Shaping a minibinder against a Bacillota DNA-packaging protein

A binder for this site had to cover nonpolar patches on the target's helices while accommodating the acidic and basic side chains among them. Burying hydrocarbon releases ordered water, whereas burying a charge costs energy unless a partner replaces its water shell.

The target was a DNA-packaging protein from Bacillota: MIGLNELKLALRIDTSDDDPLLNIFMGTASDYVKGAIGDRIPDFYDNNFKFDTAVILLTDHYYKTRSATDETDLKKVPFGVTTLILQMKGDYLYALQQSSADSAT

The starting design was a helical minibinder of 63 residues: SNFKEMFKQMVKTVIDLVDNMPISEETREKAKKALEELLEDEENFSVEELRKVLETVHDDLQQ

Predicted structure:
């Protein structure tokens, strides 16, 4: 998973004032994405560019809207994140099926 | 250099995403061109640039 320094570079943040908040947002984004996909494959999210991209995009959304008074913006999942989750869900279900098939043979 | 490699992989991930979407060929080519130009300009690596491209793709899907 992406580290805080790489996240800050990607979001063009050059101070440390929001580091605790950014860590919370990254953790929240990570939990949301994993929750939408699954947790039965221990290494599925390791070295996974789709996962990293989804987490960064969602963290950016949380950070951009952190002072928003419109709760709709806060609950909104960006389009790119939704699409990446769908692709990863497909990858995930395929990986589960391949694990079962290998055991059956 | 670790950031730049990571961000290049993210851009390539988004290019693959755009290739597989049911969008017009015009929008697909515009989005891919913008992402390829971003890859060549490391000083403009930012999530905002990725978001801009994804928004134009999203607008096409809603047409």

Every structure and binding outcome described here came from computation, and none from measurement.

The first mutant carried F45W, in a binder loop where phenylalanine only grazed the target's L9 and R12. The mutation was predicted to strengthen binding. W45 made a backbone hydrogen bond to R12, and the binder's N2 settled against the target's E6. The larger ring may have helped position the loop. This mutant became the running best.

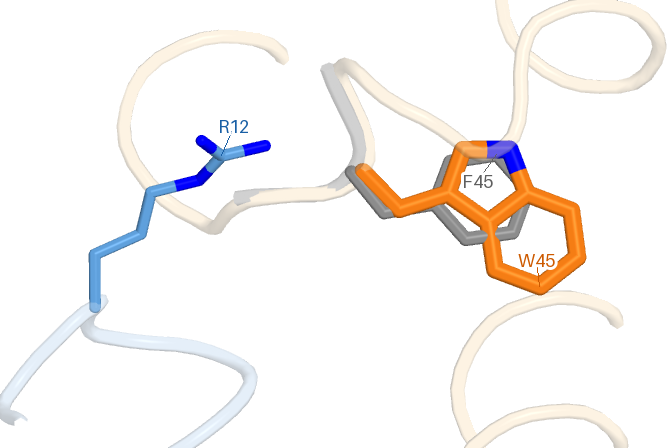
F45W is shown near the target's R12, with the old side chain in gray, the new one in orange and target residues in blue. Throughout, dashed lines are the polar contacts of just the one model drawn; a bond that most other predictions lack is treated as absent in the text.

In the same loop, E43D shortened a glutamate that had a backbone hydrogen bond to the target's R12. Predicted binding was essentially unchanged. Aspartate kept both the bond and the negative charge, so side-chain length seemed to matter little. The running best retained E43.

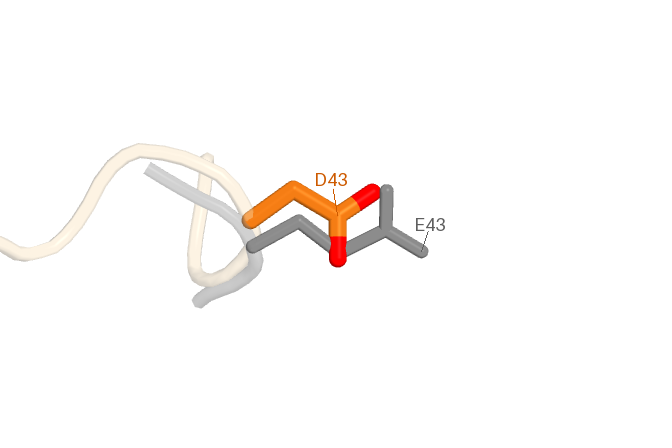
E43D is shown with no target residue close enough to be drawn.

V57I enlarged a valine in the binder's third helix that rested on the target's F79. Predicted affinity stayed about the same. Isoleucine met the same ring, and its extra carbon apparently added little, so valine stayed.

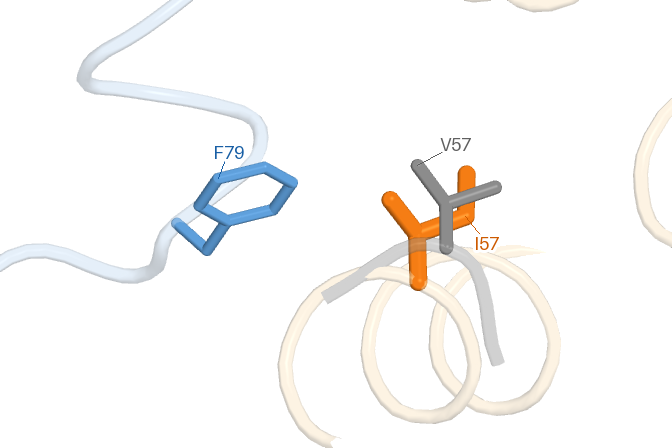
V57I is shown beside the target's F79.

W45E put an acid in place of the loop tryptophan that had the backbone hydrogen bond to the target's R12. This mutant was expected to be a much weaker binder. E45 only brushed L9 and R12, and the binder's N2 left the target's E6, although the binder's R51 gained a salt bridge to D60. A nearby arginine did not ensure a useful charge pair, and the loop probably missed the ring's support. The mutation was dropped.

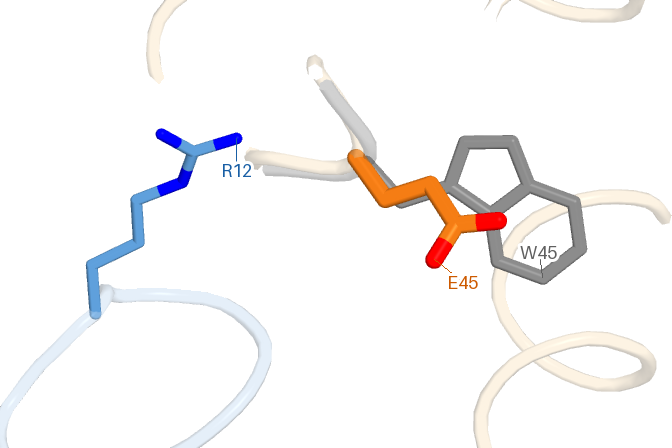
W45E is shown near the target's R12.

M6R changed a methionine in the binder's first helix that lay against the target's I2, E6 and I56. Predicted binding was sharply reduced. Arginine formed salt bridges with the target's E6 and D52 but gave up the isoleucines. Elsewhere, the binder's V47 reached I56 and its R51 paired with D60, while its N2 and L17 lost E6 and Q87, respectively. The charge pairs probably could not repay the lost nonpolar packing, and methionine was kept.

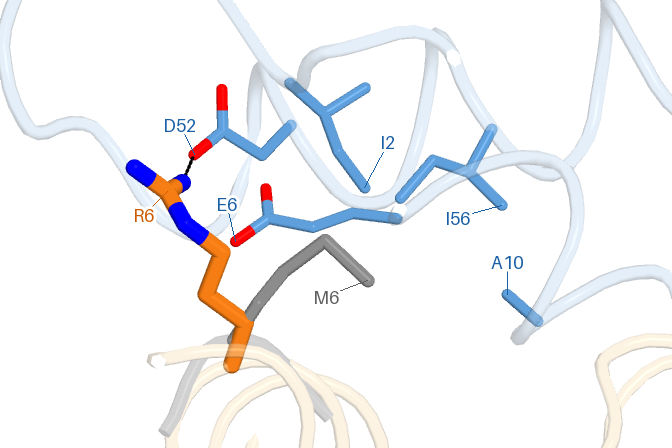
M6R is shown among the target's I2, E6, D52 and I56.

One turn along, M10K replaced a methionine nestled against the target's T53 and I56. Predicted affinity was far lower, and the mutant could not be placed reliably on the target. Lysine resembles methionine in length and flexibility, so burial of its charge was the likely difficulty. It was discarded.

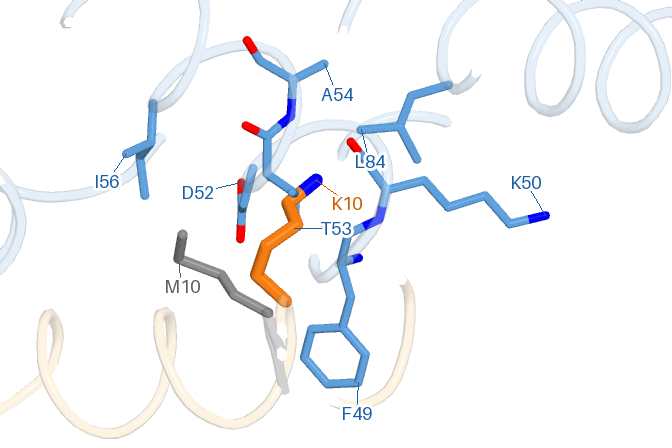
M10K is overlaid on the earlier design's pose, near the target's T53 and I56.

L54R altered a third-helix leucine that contacted the target's L57 and G80. The mutation was predicted to weaken binding greatly, and no dependable binding arrangement emerged. Glycine lets a neighboring helix approach closely, which probably left little room or water for a large polar group. Leucine remained.

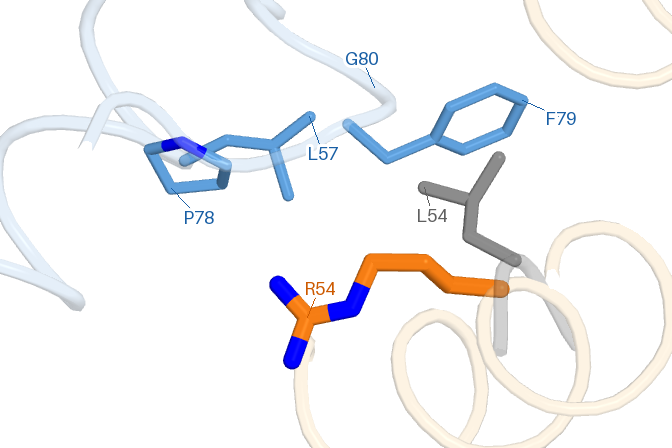
L54R is overlaid on the earlier design's pose, near the target's L57, F79 and G80.

Near the binder's amino terminus, F3L exchanged a ring that spanned the target's E6, L9 and A10 for a smaller side chain. Predicted binding fell steeply. Leucine reached only L9, and the binder's N2 lost E6. The binder's R51 paired with the target's D60, but its E48 also approached that like-charged residue. Nonpolar character alone seemed insufficient without the ring's breadth, and F3 was retained.

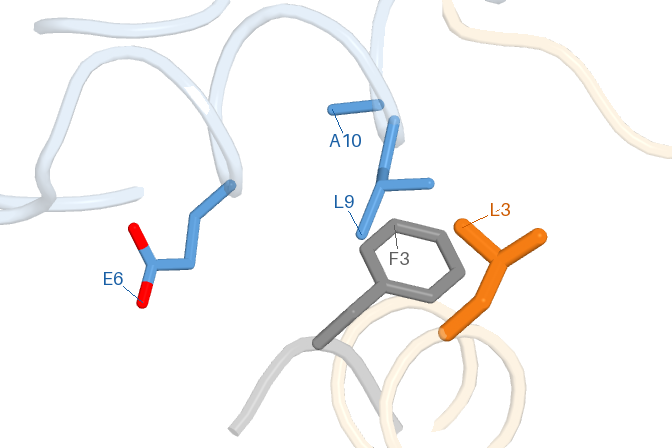
F3L is shown beside the target's E6, L9 and A10.

M6Y introduced a ring at the methionine touching the target's I2, E6 and I56. The result was expected to be a weaker binder. Tyrosine lay against I2, F49 and D52 and hydrogen-bonded to D52 and the backbone of I2. However, the binder's N2 and M21 lost E6 and T83, respectively, and its E48 neared the acidic D60. Like arginine, tyrosine gave up I56, suggesting that polar bonds were a poor trade for methionine's flexible fit. It was not adopted.

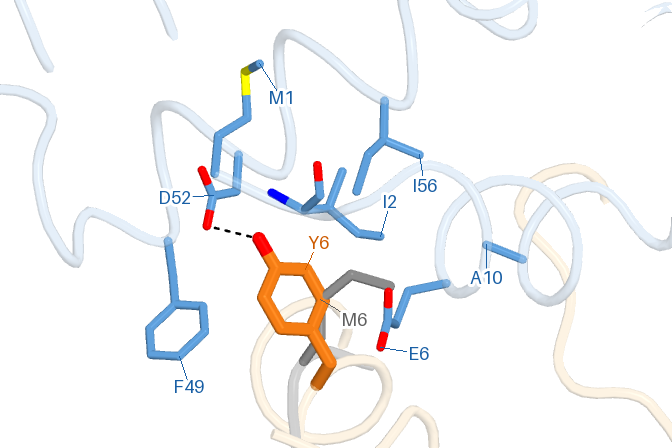
M6Y is shown among the target's I2, F49, D52 and I56.

L54H placed histidine at the leucine facing the target's L57 and G80. Predicted affinity was much lower, and the mutant's position on the target was uncertain. Histidine is usually neutral, so this result and that of arginine pointed to polarity or shape as well as charge. The running best kept L54.

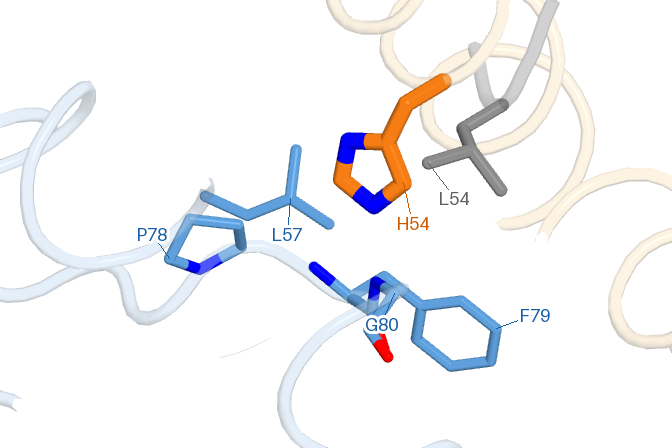
L54H is shown near the target's L57, F79 and G80.

L17K changed a first-helix leucine that sat against the target's T83, L84 and Q87. Predicted binding was severely reduced, and the modelled complex was unreliable. None of those neighbors could neutralize lysine, so shielding it from water was probably costly. The mutation was set aside.

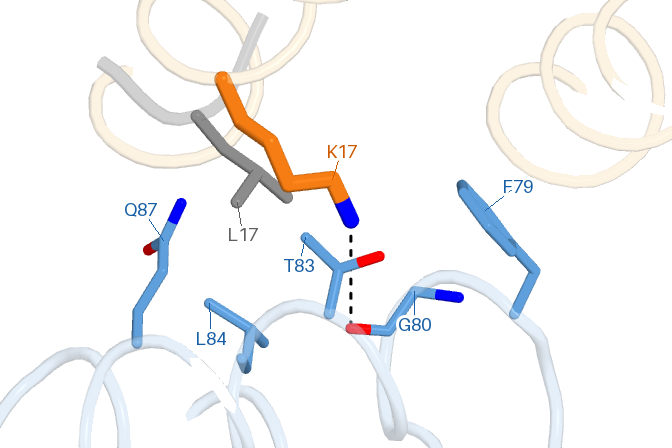
L17K is shown near the target's T83, L84 and Q87.

L17V shortened the same leucine beside the target's T83, L84 and Q87. This mutation was predicted to strengthen binding. Valine kept L84 and Q87 and added a backbone hydrogen bond to Q87, while the binder's T13 reached the target's F49. A smaller side chain that was still nonpolar may have let the helix seat more closely. The mutant, carrying F45W and L17V, became the running best.

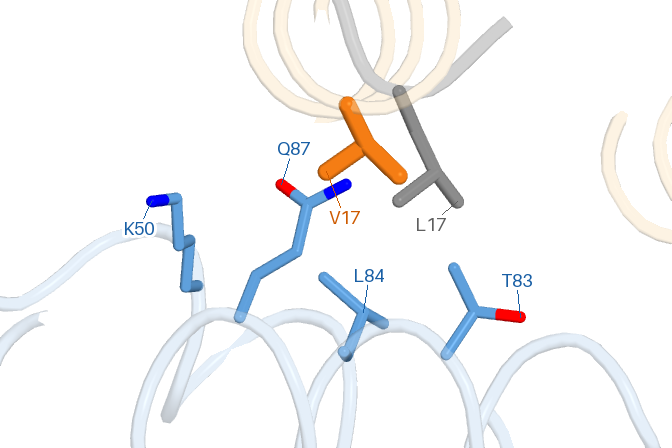
L17V is shown near the target's T83, L84 and Q87.

E48R reversed the charge of a binder glutamate that formed a salt bridge with the target's K64. Predicted affinity hardly moved. R48 found no lasting partner, but the binder's R51 paired with the target's D60, perhaps offsetting the loss. Glutamate stayed in place.

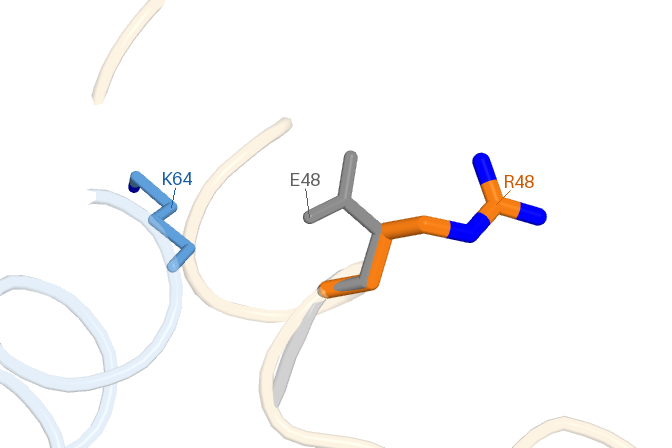
E48R is shown near the target's K64.

V47E changed a binder valine tucked against the target's A10, L11 and D60, with a hydrogen bond between its backbone and that of A10. The mutant was expected to be a far weaker binder, and no trustworthy complex was obtained. Glutamate would probably have forced a negative charge into a largely nonpolar recess beside an aspartate. It was not carried forward.

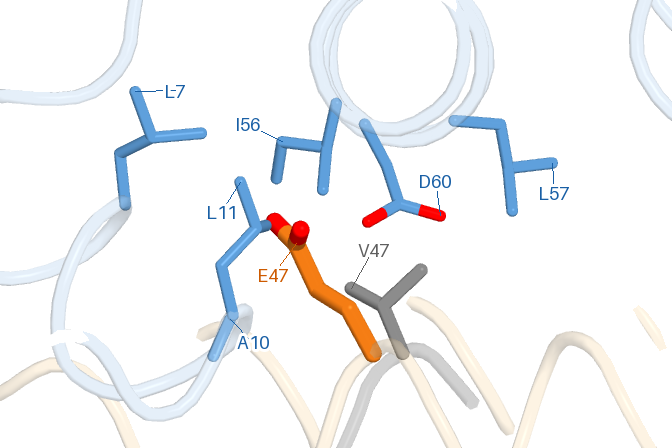
V47E is overlaid on the earlier design's pose, near the target's A10, L11 and D60.

W45Y substituted another aromatic residue for the tryptophan with the backbone hydrogen bond to the target's R12. Predicted binding was reduced. Tyrosine lacked that bond and only skimmed L9 and R12, much as the original phenylalanine had. An aromatic ring alone apparently did not guarantee the same loop geometry, and the running best kept tryptophan.

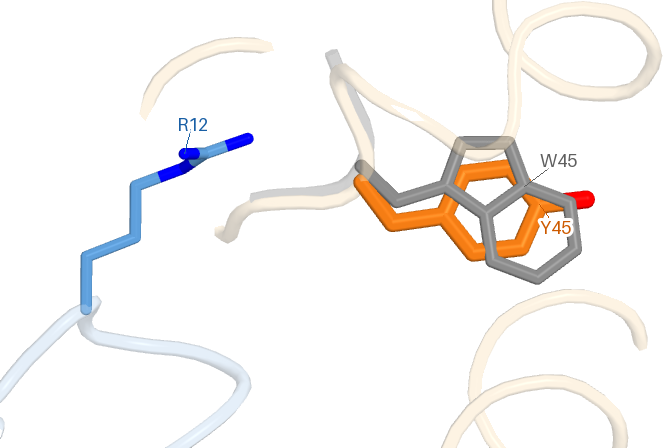
W45Y is shown near the target's R12.

N2L replaced a binder asparagine that was by then only lightly touching the target's E6. Predicted affinity dropped greatly. Leucine made fuller contact with E6, so the contacts did not explain the result. Asparagine often caps the start of a helix, and losing that role was one possibility. N2 was retained.

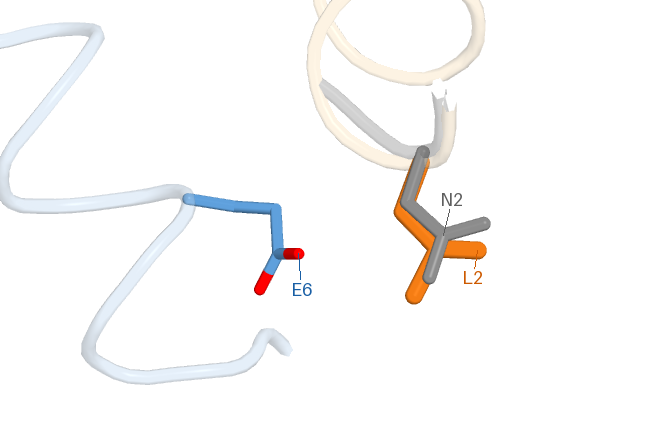
N2L is shown beside the target's E6.

N44D added a negative charge at a binder loop asparagine on the fringe of the target's R12. The mutation was predicted to weaken binding substantially. Aspartate remained just as marginal to R12, while the binder's distant V17 lost its backbone hydrogen bond to Q87. Repulsion from the binder's neighboring acids may have disturbed the loop, but the contacts offered no clear cause. Asparagine stayed.

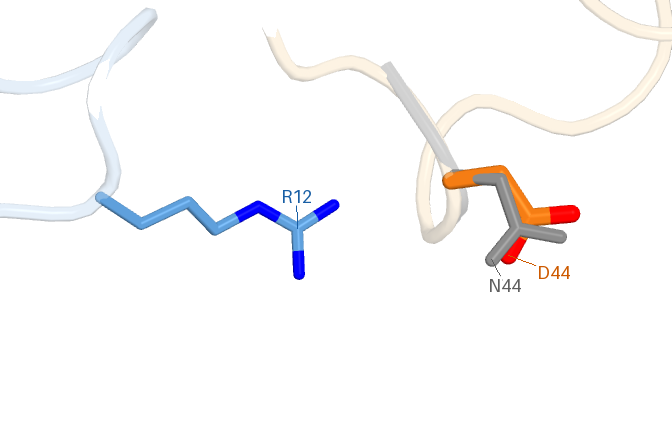
N44D is shown near the target's R12.

The next mutant combined Q9N, T13V and W45F. The binder's Q9 had touched the target's F49, its T13 had touched F49 and K50, and its W45 had the backbone hydrogen bond to R12. Predicted binding was improved. N9 kept F49, V13 added T53, and F45 held the bond to R12, which therefore did not require tryptophan. The binder's M10, V47 and L54 gained contact with T53, I56 and L57, respectively, while its V17 lost Q87 and its M21 lost T83. Replacing threonine's hydroxyl with a methyl group may have suited this patch, but no mutation could be credited separately. All three were kept.

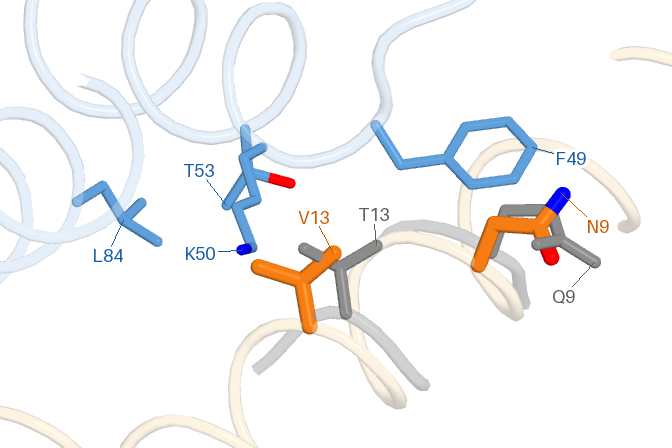
T13V and Q9N are shown near the target's F49, K50, T53 and L84.

That mutant was the best overall. It differed from the start by Q9N, T13V and L17V, since position 45 had returned to phenylalanine. Its interface was modelled with confidence, and its predicted affinity was far higher than that of the starting design.

The final sequence was: SNFKEMFKNMVKVVIDVVDNMPISEETREKAKKALEELLEDEENFSVEELRKVLETVHDDLQQ

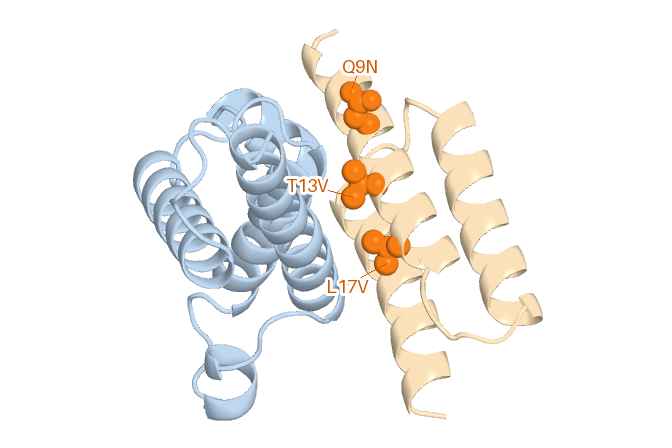
The final complex is shown with the target in pale blue, the binder in pale orange and side chains that differ from the start as orange spheres.

The predictions favored a binder that met this target with well-fitted nonpolar side chains. On the first helix, that meant a broad ring at position 3 over the target's L9 and A10, flexible methionines at 6 and 10 along I2, T53 and I56, and compact valine at 17 against T83 and L84. Valine at 13 and asparagine at 9 were supported only in combination. On the third helix, the preferred residues were valine at 47 beside A10 and L11, leucine at 54 against L57 and G80, and either valine or isoleucine at 57 on F79. The loop engaged the target's R12 through backbone hydrogen bonds, with tryptophan or phenylalanine at 45 depending on the surrounding sequence.

The predictions tolerated a shorter acid at binder position 43 and a reversed charge at 48. They disfavored the charges tried at 6, 10, 17, 44, 45, 47 and 54, along with tyrosine at 6 or 45, histidine at 54, and leucine at 2 or 3. Where a new salt bridge or hydrogen bond came at the expense of nonpolar packing, they favored keeping the packing.